Design review of a minibinder against a Bacillota chemotaxis protein

Target, a chemotaxis protein from Bacillota, or possibly one domain of it: MNASASKNLDNAYSNKAQAKVIAEELKVVTTLCNGISKRSDMFRDLLDKLNNVFIKLIDQLENIVSNSGTDYSKYTEKEQGIIAMAMSVAGAIKKVLDTPILTDDGKLTDESKTTHDEMTKYLEK

Starting binder, 63 residues: QFDFFFDDFSFEFFFRGSGELSPDFFSRNIEIILNLFRLIRSGESPDEALEQLKELIIEELEQ

The two are predicted to dock like this:
Amino acid sequence: MNASASKNLDNAYSNKAQAKVIAEELKVVTTLCNGISKRSDMFRDLLDKLNNVFIKLIDQLENIVSNSGTDYSKYTEKEQGIIAMAMSVAGAIKKVLDTPILTDDGKLTDESKTTHDEMTKYLEK
Amino acid sequence: QFDFFFDDFSFEFFFRGSGELSPDFFSRNIEIILNLFRLIRSGESPDEALEQLKELIIEELEQ
């Protein structure tokens, strides 16, 4: 019996078992990374939508101030509503920016799912 | 009535807070608010502008 050949065969089995364990660990990491990437994409899309609404509201507010000055009591109800909506959208943007996607351990937060669901409803109103 | 949930600086805070502000507050601060909105729109440092907006609202409502 060749002791060197037997040891090489045992090493090959050990290496194959380690490769399987590493492959399973990579699947877990890949699944987590895919989830993180998806949640990050959803937040980016959400911020894009919020910012698009915000830009239009600011353009309207610029026109209001240019045409009517700074005396809010002279604004129409529609114009006052534009300011209120701009404040609300600013709050939504802050909520998204303040919501962590990951815990300190690097896992997806429950807060980010909740924030996404709430802001999606807000935008569909 | 001014009972905001301050540990939740969220969409609800700005939405509810803006609804309780007086017309005089807006007249006094419309140019400052518009400048803060412009900074948020630019996206370069929105966190600072949002904090200033928050502080402006809180100071008015705590009077």

The site is mostly helical. The target offers a hydrophobic surface including Phe54, Ile58, Leu61, Ile83 and Met87, along with acidic Asp59 and Glu62, basic Lys94 and Lys95, and a loop carrying Tyr72. The binder meets it with three helices. All structures and outcomes are computed, with binding judged from the predicted interface and never tested experimentally.

Each mutant is made from, and compared with, the best design so far, called the reference. Residues belong to the binder unless marked as the target's.

Mutant 1 changes phenylalanine 37 to leucine, arginine 38 to glycine and isoleucine 40 to lysine. Predicted affinity is much lower, and no reliable complex emerges. In the reference, Phe37 lies against target Phe54, Ile58, Leu61, Ala86 and Met87, Ile40 touches target Phe54, and Arg38 pairs with target Glu62. Losing hydrophobic coverage and a salt bridge together is the likely cost.

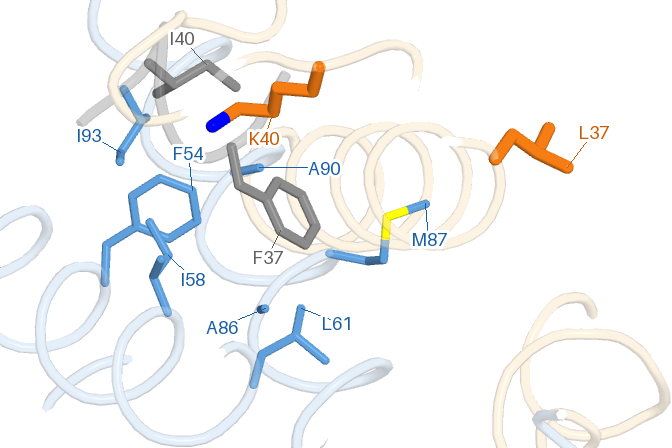
Phenylalanine 37 to leucine and isoleucine 40 to lysine on the earlier pose, old side chains gray and new orange, with target Phe54, Ile58 and Met87 in blue. These views use one predicted model apiece and draw its polar contacts as dashes; some don't hold up in repeat predictions, and the text doesn't count them.

Mutant 2 changes phenylalanine 9 to aspartate and leucine 50 to alanine. Predicted affinity is higher, making this the reference. Loop residue Phe9 hardly reaches the target, whereas Asp9 forms a salt bridge with target Lys95. Ala50 gives up target Ala90 but keeps target Lys94, which now pairs with binder Asp47. Better charge matching may explain the gain, though neither edit is tested alone.

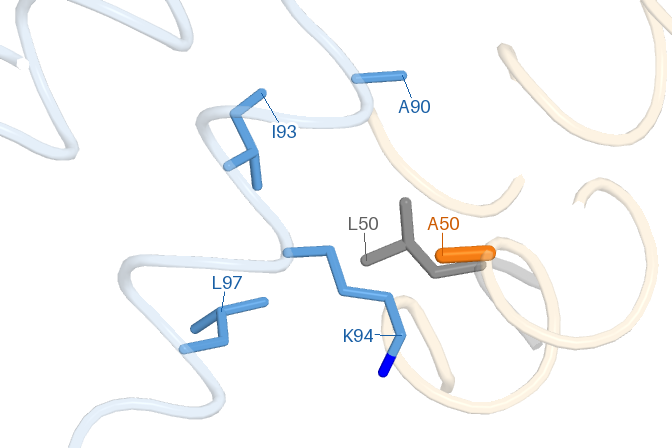
Leucine 50 to alanine, beside target Ala90, Lys94 and Leu97.

Mutant 3 combines serine 10 to proline, serine 27 to threonine, isoleucine 30 to methionine and glutamate 59 to aspartate. With higher predicted affinity, it becomes the reference. Met30 keeps target Thr70 and Ile83 and adds target Leu61, Tyr72 and Tyr75, suggesting that a longer, flexible chain fills this pocket better. Thr27 loses a hydrogen bond to the target Tyr72 backbone, Pro10 stays against target Lys94, and position 59 has no lasting contact.

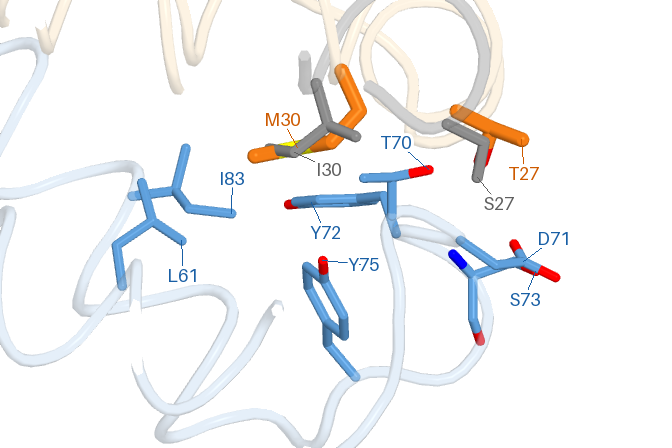
Isoleucine 30 to methionine and serine 27 to threonine, near target Tyr72, Tyr75 and Ile83.

Mutant 4 changes proline 10 to threonine, serine 18 to methionine, leucine 34 to tyrosine and arginine 38 to lysine. Predicted affinity is far lower, and the binder cannot be placed reliably. Tyrosine may crowd target Leu61 and Val65, where Leu34 sits, and methionine may be too long beside target Met87.

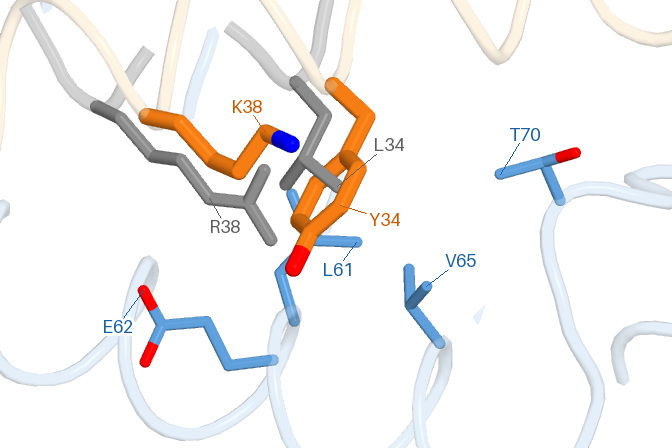
Leucine 34 to tyrosine and arginine 38 to lysine, near target Leu61, Glu62 and Val65.

Mutant 5, with proline 10 to tyrosine, proline 23 to serine and phenylalanine 26 to valine, has much lower predicted affinity. Tyr10 leaves target Lys94. Ser23 and Val26 still meet target Tyr72, but the shorter valine misses target Ile83. The binder shifts, and Asp9 loses its salt bridge.

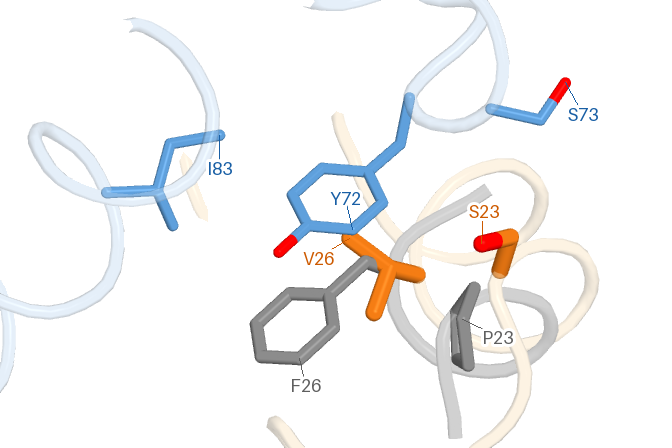
Phenylalanine 26 to valine and proline 23 to serine, beside target Tyr72, Ser73 and Ile83.

Mutant 6 changes glutamate 31 to aspartate, phenylalanine 37 to tryptophan and isoleucine 40 to valine. Predicted affinity is far lower, with no dependable binding arrangement. Tryptophan may overfill the space Phe37 occupies, while the shorter residues at 31 and 40 may fall short of target Thr70 and Phe54.

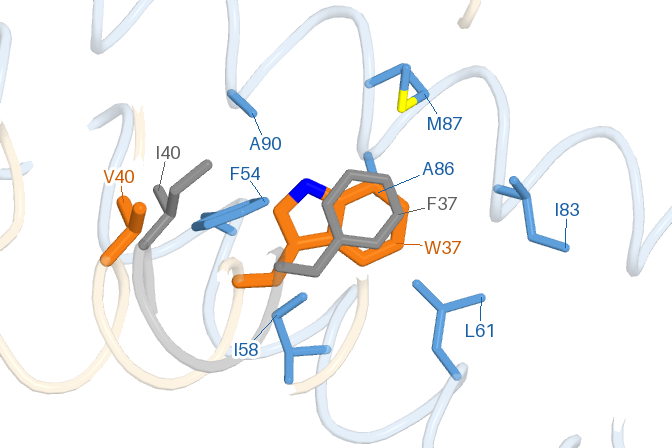
Phenylalanine 37 to tryptophan and isoleucine 40 to valine, among target Phe54, Leu61 and Met87.

Mutant 7 carries glutamate 31 to proline, arginine 41 to serine, alanine 50 to leucine and leucine 53 to isoleucine. It gives much lower predicted affinity and an uncertain complex. Arg41 lays its stem on target Phe54, Ile55 and Ile58 and pairs with target Asp59 and Glu62, a double role serine is unlikely to fill. Proline may also distort helix 2.

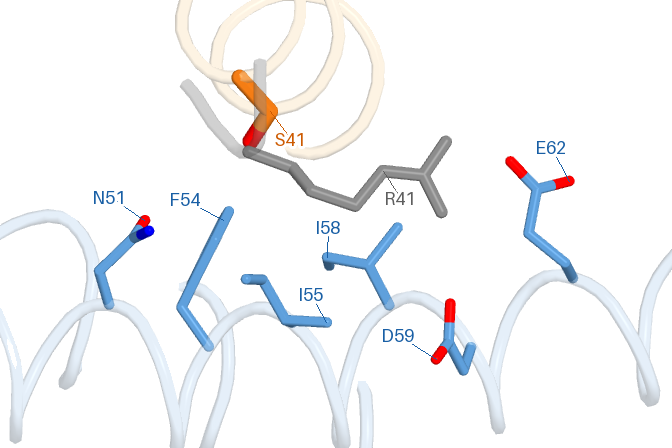
Arginine 41 to serine on the earlier pose, near target Ile55, Asp59 and Glu62.

Mutant 8 changes serine 18 to methionine, methionine 30 to threonine and leucine 34 to asparagine. Predicted affinity is far lower, and the binder's position is unresolved. Shorter or more polar residues at 30 and 34 probably cover target Leu61, Val65 and Ile83 poorly.

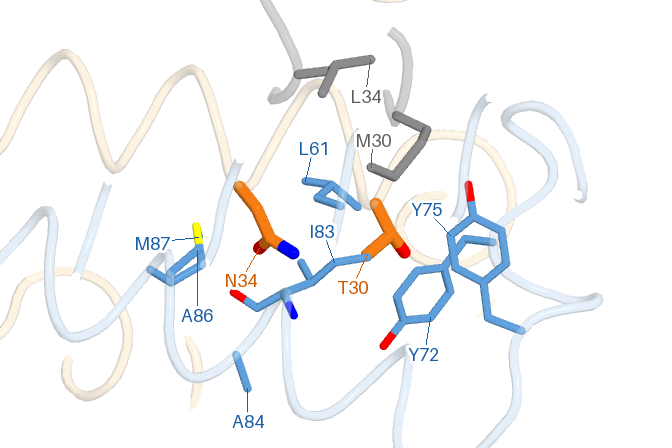
Methionine 30 to threonine and leucine 34 to asparagine on the earlier pose, near target Leu61, Tyr75 and Ile83.

Mutant 9 combines leucine 34 to phenylalanine, arginine 38 to valine, arginine 41 to leucine and isoleucine 57 to valine. The result is much lower predicted affinity, without a trustworthy structure. Neither arginine replacement can form salt bridges with target Asp59 or Glu62, which plausibly contributes.

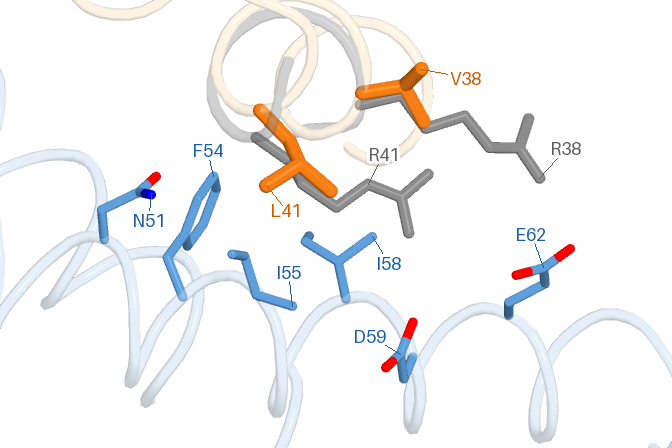
Arginine 41 to leucine and arginine 38 to valine, near target Ile58, Asp59 and Glu62.

Mutant 10 changes phenylalanine 6 to aspartate, phenylalanine 15 to glutamate and serine 18 to alanine. Predicted affinity is higher, and all three edits enter the reference. Ala18, small and helix-favoring, keeps target Met87 and adds target Ala84, while Pro10 gains target Lys95. Positions 6 and 15 make little or no contact before or after, so contacts do not explain their part.

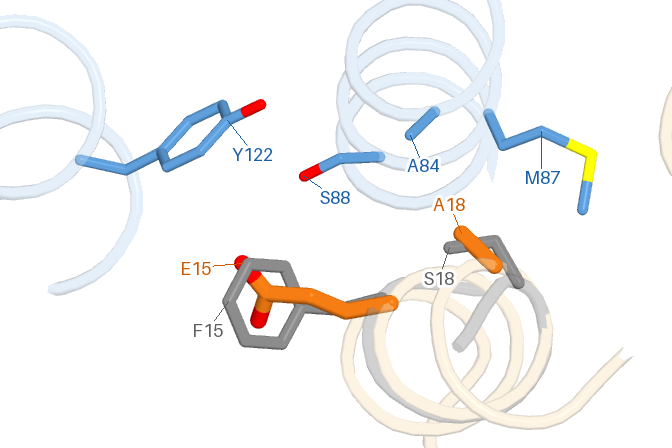
Serine 18 to alanine and phenylalanine 15 to glutamate, near target Ala84, Met87 and Ser88.

Mutant 11, with glutamate 15 to serine, glutamate 51 to tryptophan and leucine 53 to tyrosine, has far lower predicted affinity. None of the new residues holds a contact. The Glu51 salt bridge to target Lys94 and the Leu53 contact with target Met87 disappear, and Asp9 parts from target Lys95. Losing both charge pairs probably matters.

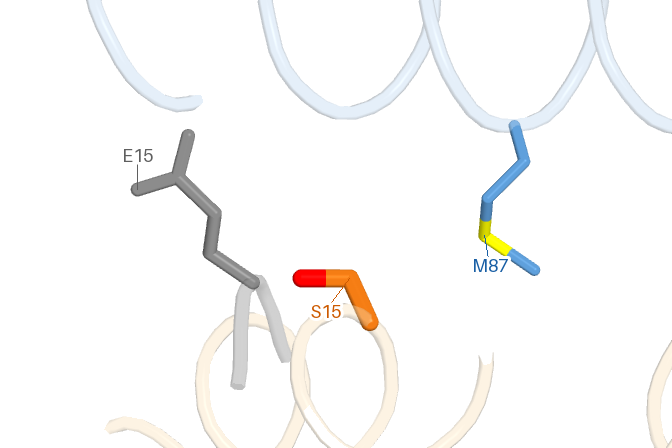
Glutamate 15 to serine, with the old binder overlaid on the new pose and target Met87 shown.

Mutant 12 changes phenylalanine 14 to tyrosine and glutamate 31 to phenylalanine. Predicted affinity is much lower. Tyr14 stays over target Gly91 but trades target Met87 for target Ala90. Phe31 reaches target Val65, which Leu34 loses. The added hydroxyl may suit this nonpolar surface poorly, but these modest rearrangements do not explain so large a drop.

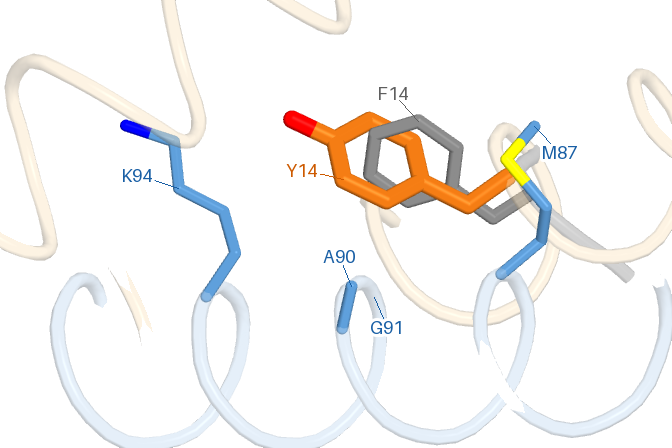
Phenylalanine 14 to tyrosine, beside target Met87, Ala90 and Gly91.

Mutant 13 carries proline 23 to glycine, leucine 34 to glutamine, phenylalanine 37 to asparagine and isoleucine 57 to methionine. Predicted affinity is far lower, and no convincing complex forms. Polar amides replace two residues that cover target Leu61 and its hydrophobic neighbors, where they would probably lack hydrogen-bond partners.

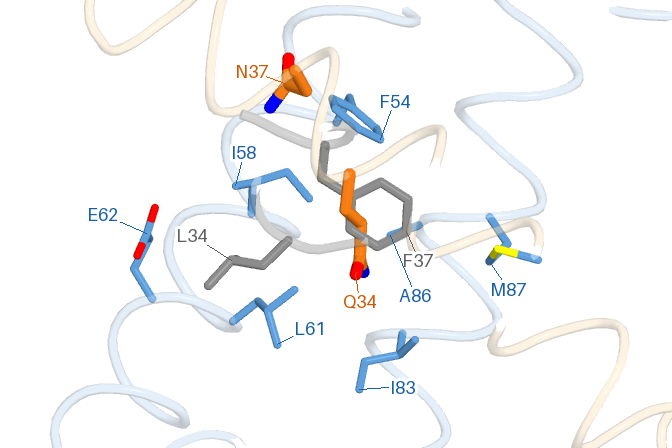
Phenylalanine 37 to asparagine and leucine 34 to glutamine on the earlier pose, near target Phe54, Ile58 and Leu61.

Mutant 14 changes glycine 17 to alanine and proline 46 to valine. Higher predicted affinity makes it the reference. Position 17 still only grazes target Met87, and position 46 still rests on target Leu97. Elsewhere, Phe11 gains target Ser88 and Thr27 hydrogen-bonds to the target Tyr72 backbone, while some other contacts lapse. The benefit may be indirect, perhaps through steadier helices.

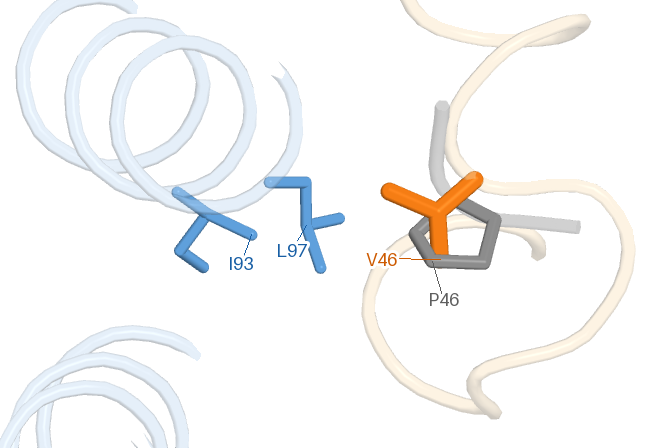
Proline 46 to valine, beside target Ile93 and Leu97.

Mutant 15 combines phenylalanine 11 to valine, glutamate 31 to leucine and asparagine 35 to serine. Predicted affinity is much lower. Phe11 spans a broad patch including target Gly91, Ala92, Met119 and Tyr122, whereas none of the new residues keeps a contact. The binder moves, and Met30 loses target Val65, Tyr72 and Tyr75.

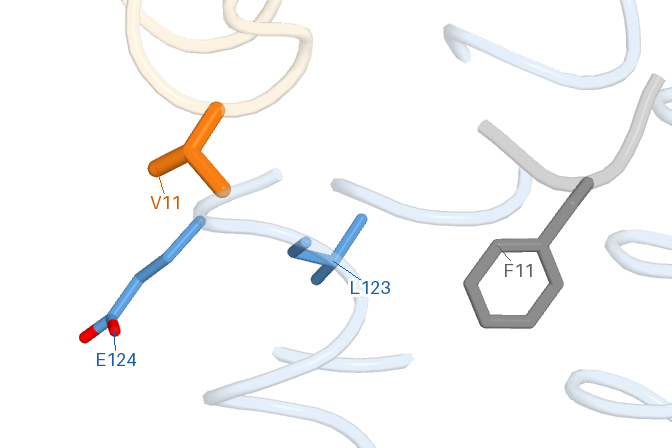
Phenylalanine 11 to valine, with the old binder overlaid on the new pose and target Leu123 and Glu124 shown.

Mutant 16 changes aspartate 9 to isoleucine, phenylalanine 26 to histidine and glutamate 31 to aspartate, giving far lower predicted affinity. Ile9 forfeits the salt bridge to target Lys95, and neighboring Pro10 loses both target lysines. The more polar His26 keeps target Tyr72 but not target Ile83 or Met87. Either loss could contribute.

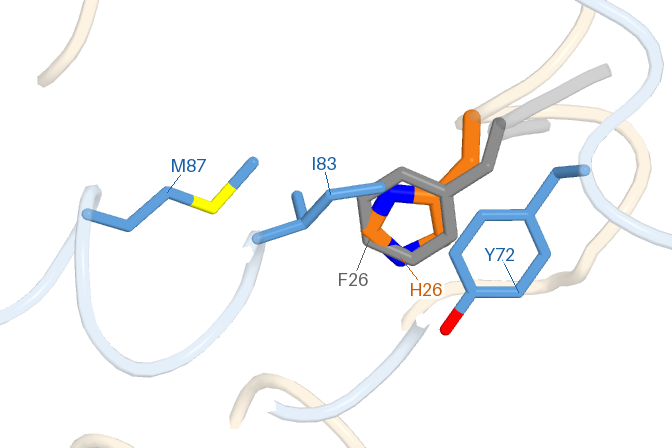
Phenylalanine 26 to histidine, near target Tyr72, Ile83 and Met87.

Mutant 17 changes phenylalanine 4 to tyrosine, phenylalanine 11 to valine and threonine 27 to serine. Predicted affinity is essentially unchanged, and the reference stands. Val11 retains only target Gly91 and Ala92, Ser27 adds a hydrogen bond to target Asp71, and position 4 stays off the interface. Valine at 11 is thus tolerable here, perhaps helped by Ser27, and cannot simply be blamed for mutant 15.

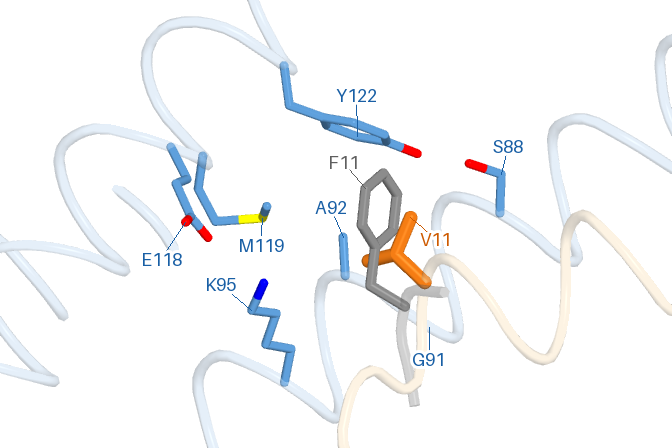
Phenylalanine 11 to valine, near target Gly91, Ala92, Met119 and Tyr122.

The best design is mutant 14, which also carries the edits of mutants 2, 3 and 10. Its modelled interface is confident, and its predicted affinity is far higher than the starting binder's.

Final binder: QFDFFDDDDPFEFFERAAGELSPDFFTRNMEIILNLFRLIRSGESVDEAAEQLKELIIDELEQ

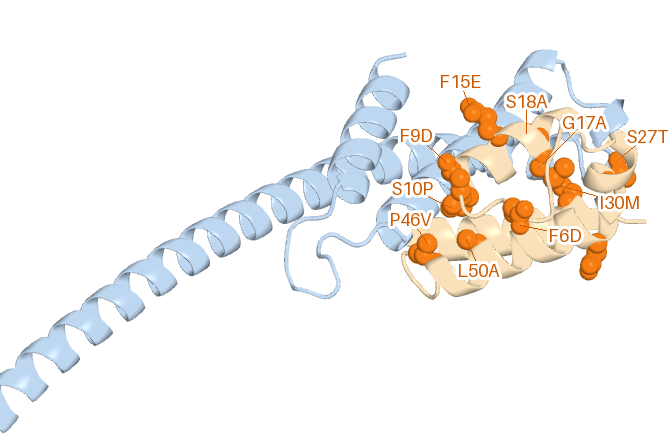
The final complex, with the target pale blue, the binder pale orange and side chains that differ from the start as orange spheres.

The predictions favor a hydrophobic face on helix 2, though the grouped edits leave each individual preference an inference. That face has Phe26 against target Tyr72 and Ile83, flexible Met30 reaching target Tyr75, Leu34 on target Leu61 and Val65, and Phe37 between target Phe54 and Met87. On helix 1, they favor Phe14 and a small Ala18 beside target Met87, with a hydrophobic residue at 11 whose size has some latitude. Around this core they favor complementary charges: Arg38 and Arg41 for target Glu62 and Asp59, Asp9 for target Lys95, and Asp47 and Glu51 for target Lys94. They disfavor designs that remove those charge pairs, make positions 26, 30, 34 or 37 smaller or more polar, or put bulkier rings at 34 and 37.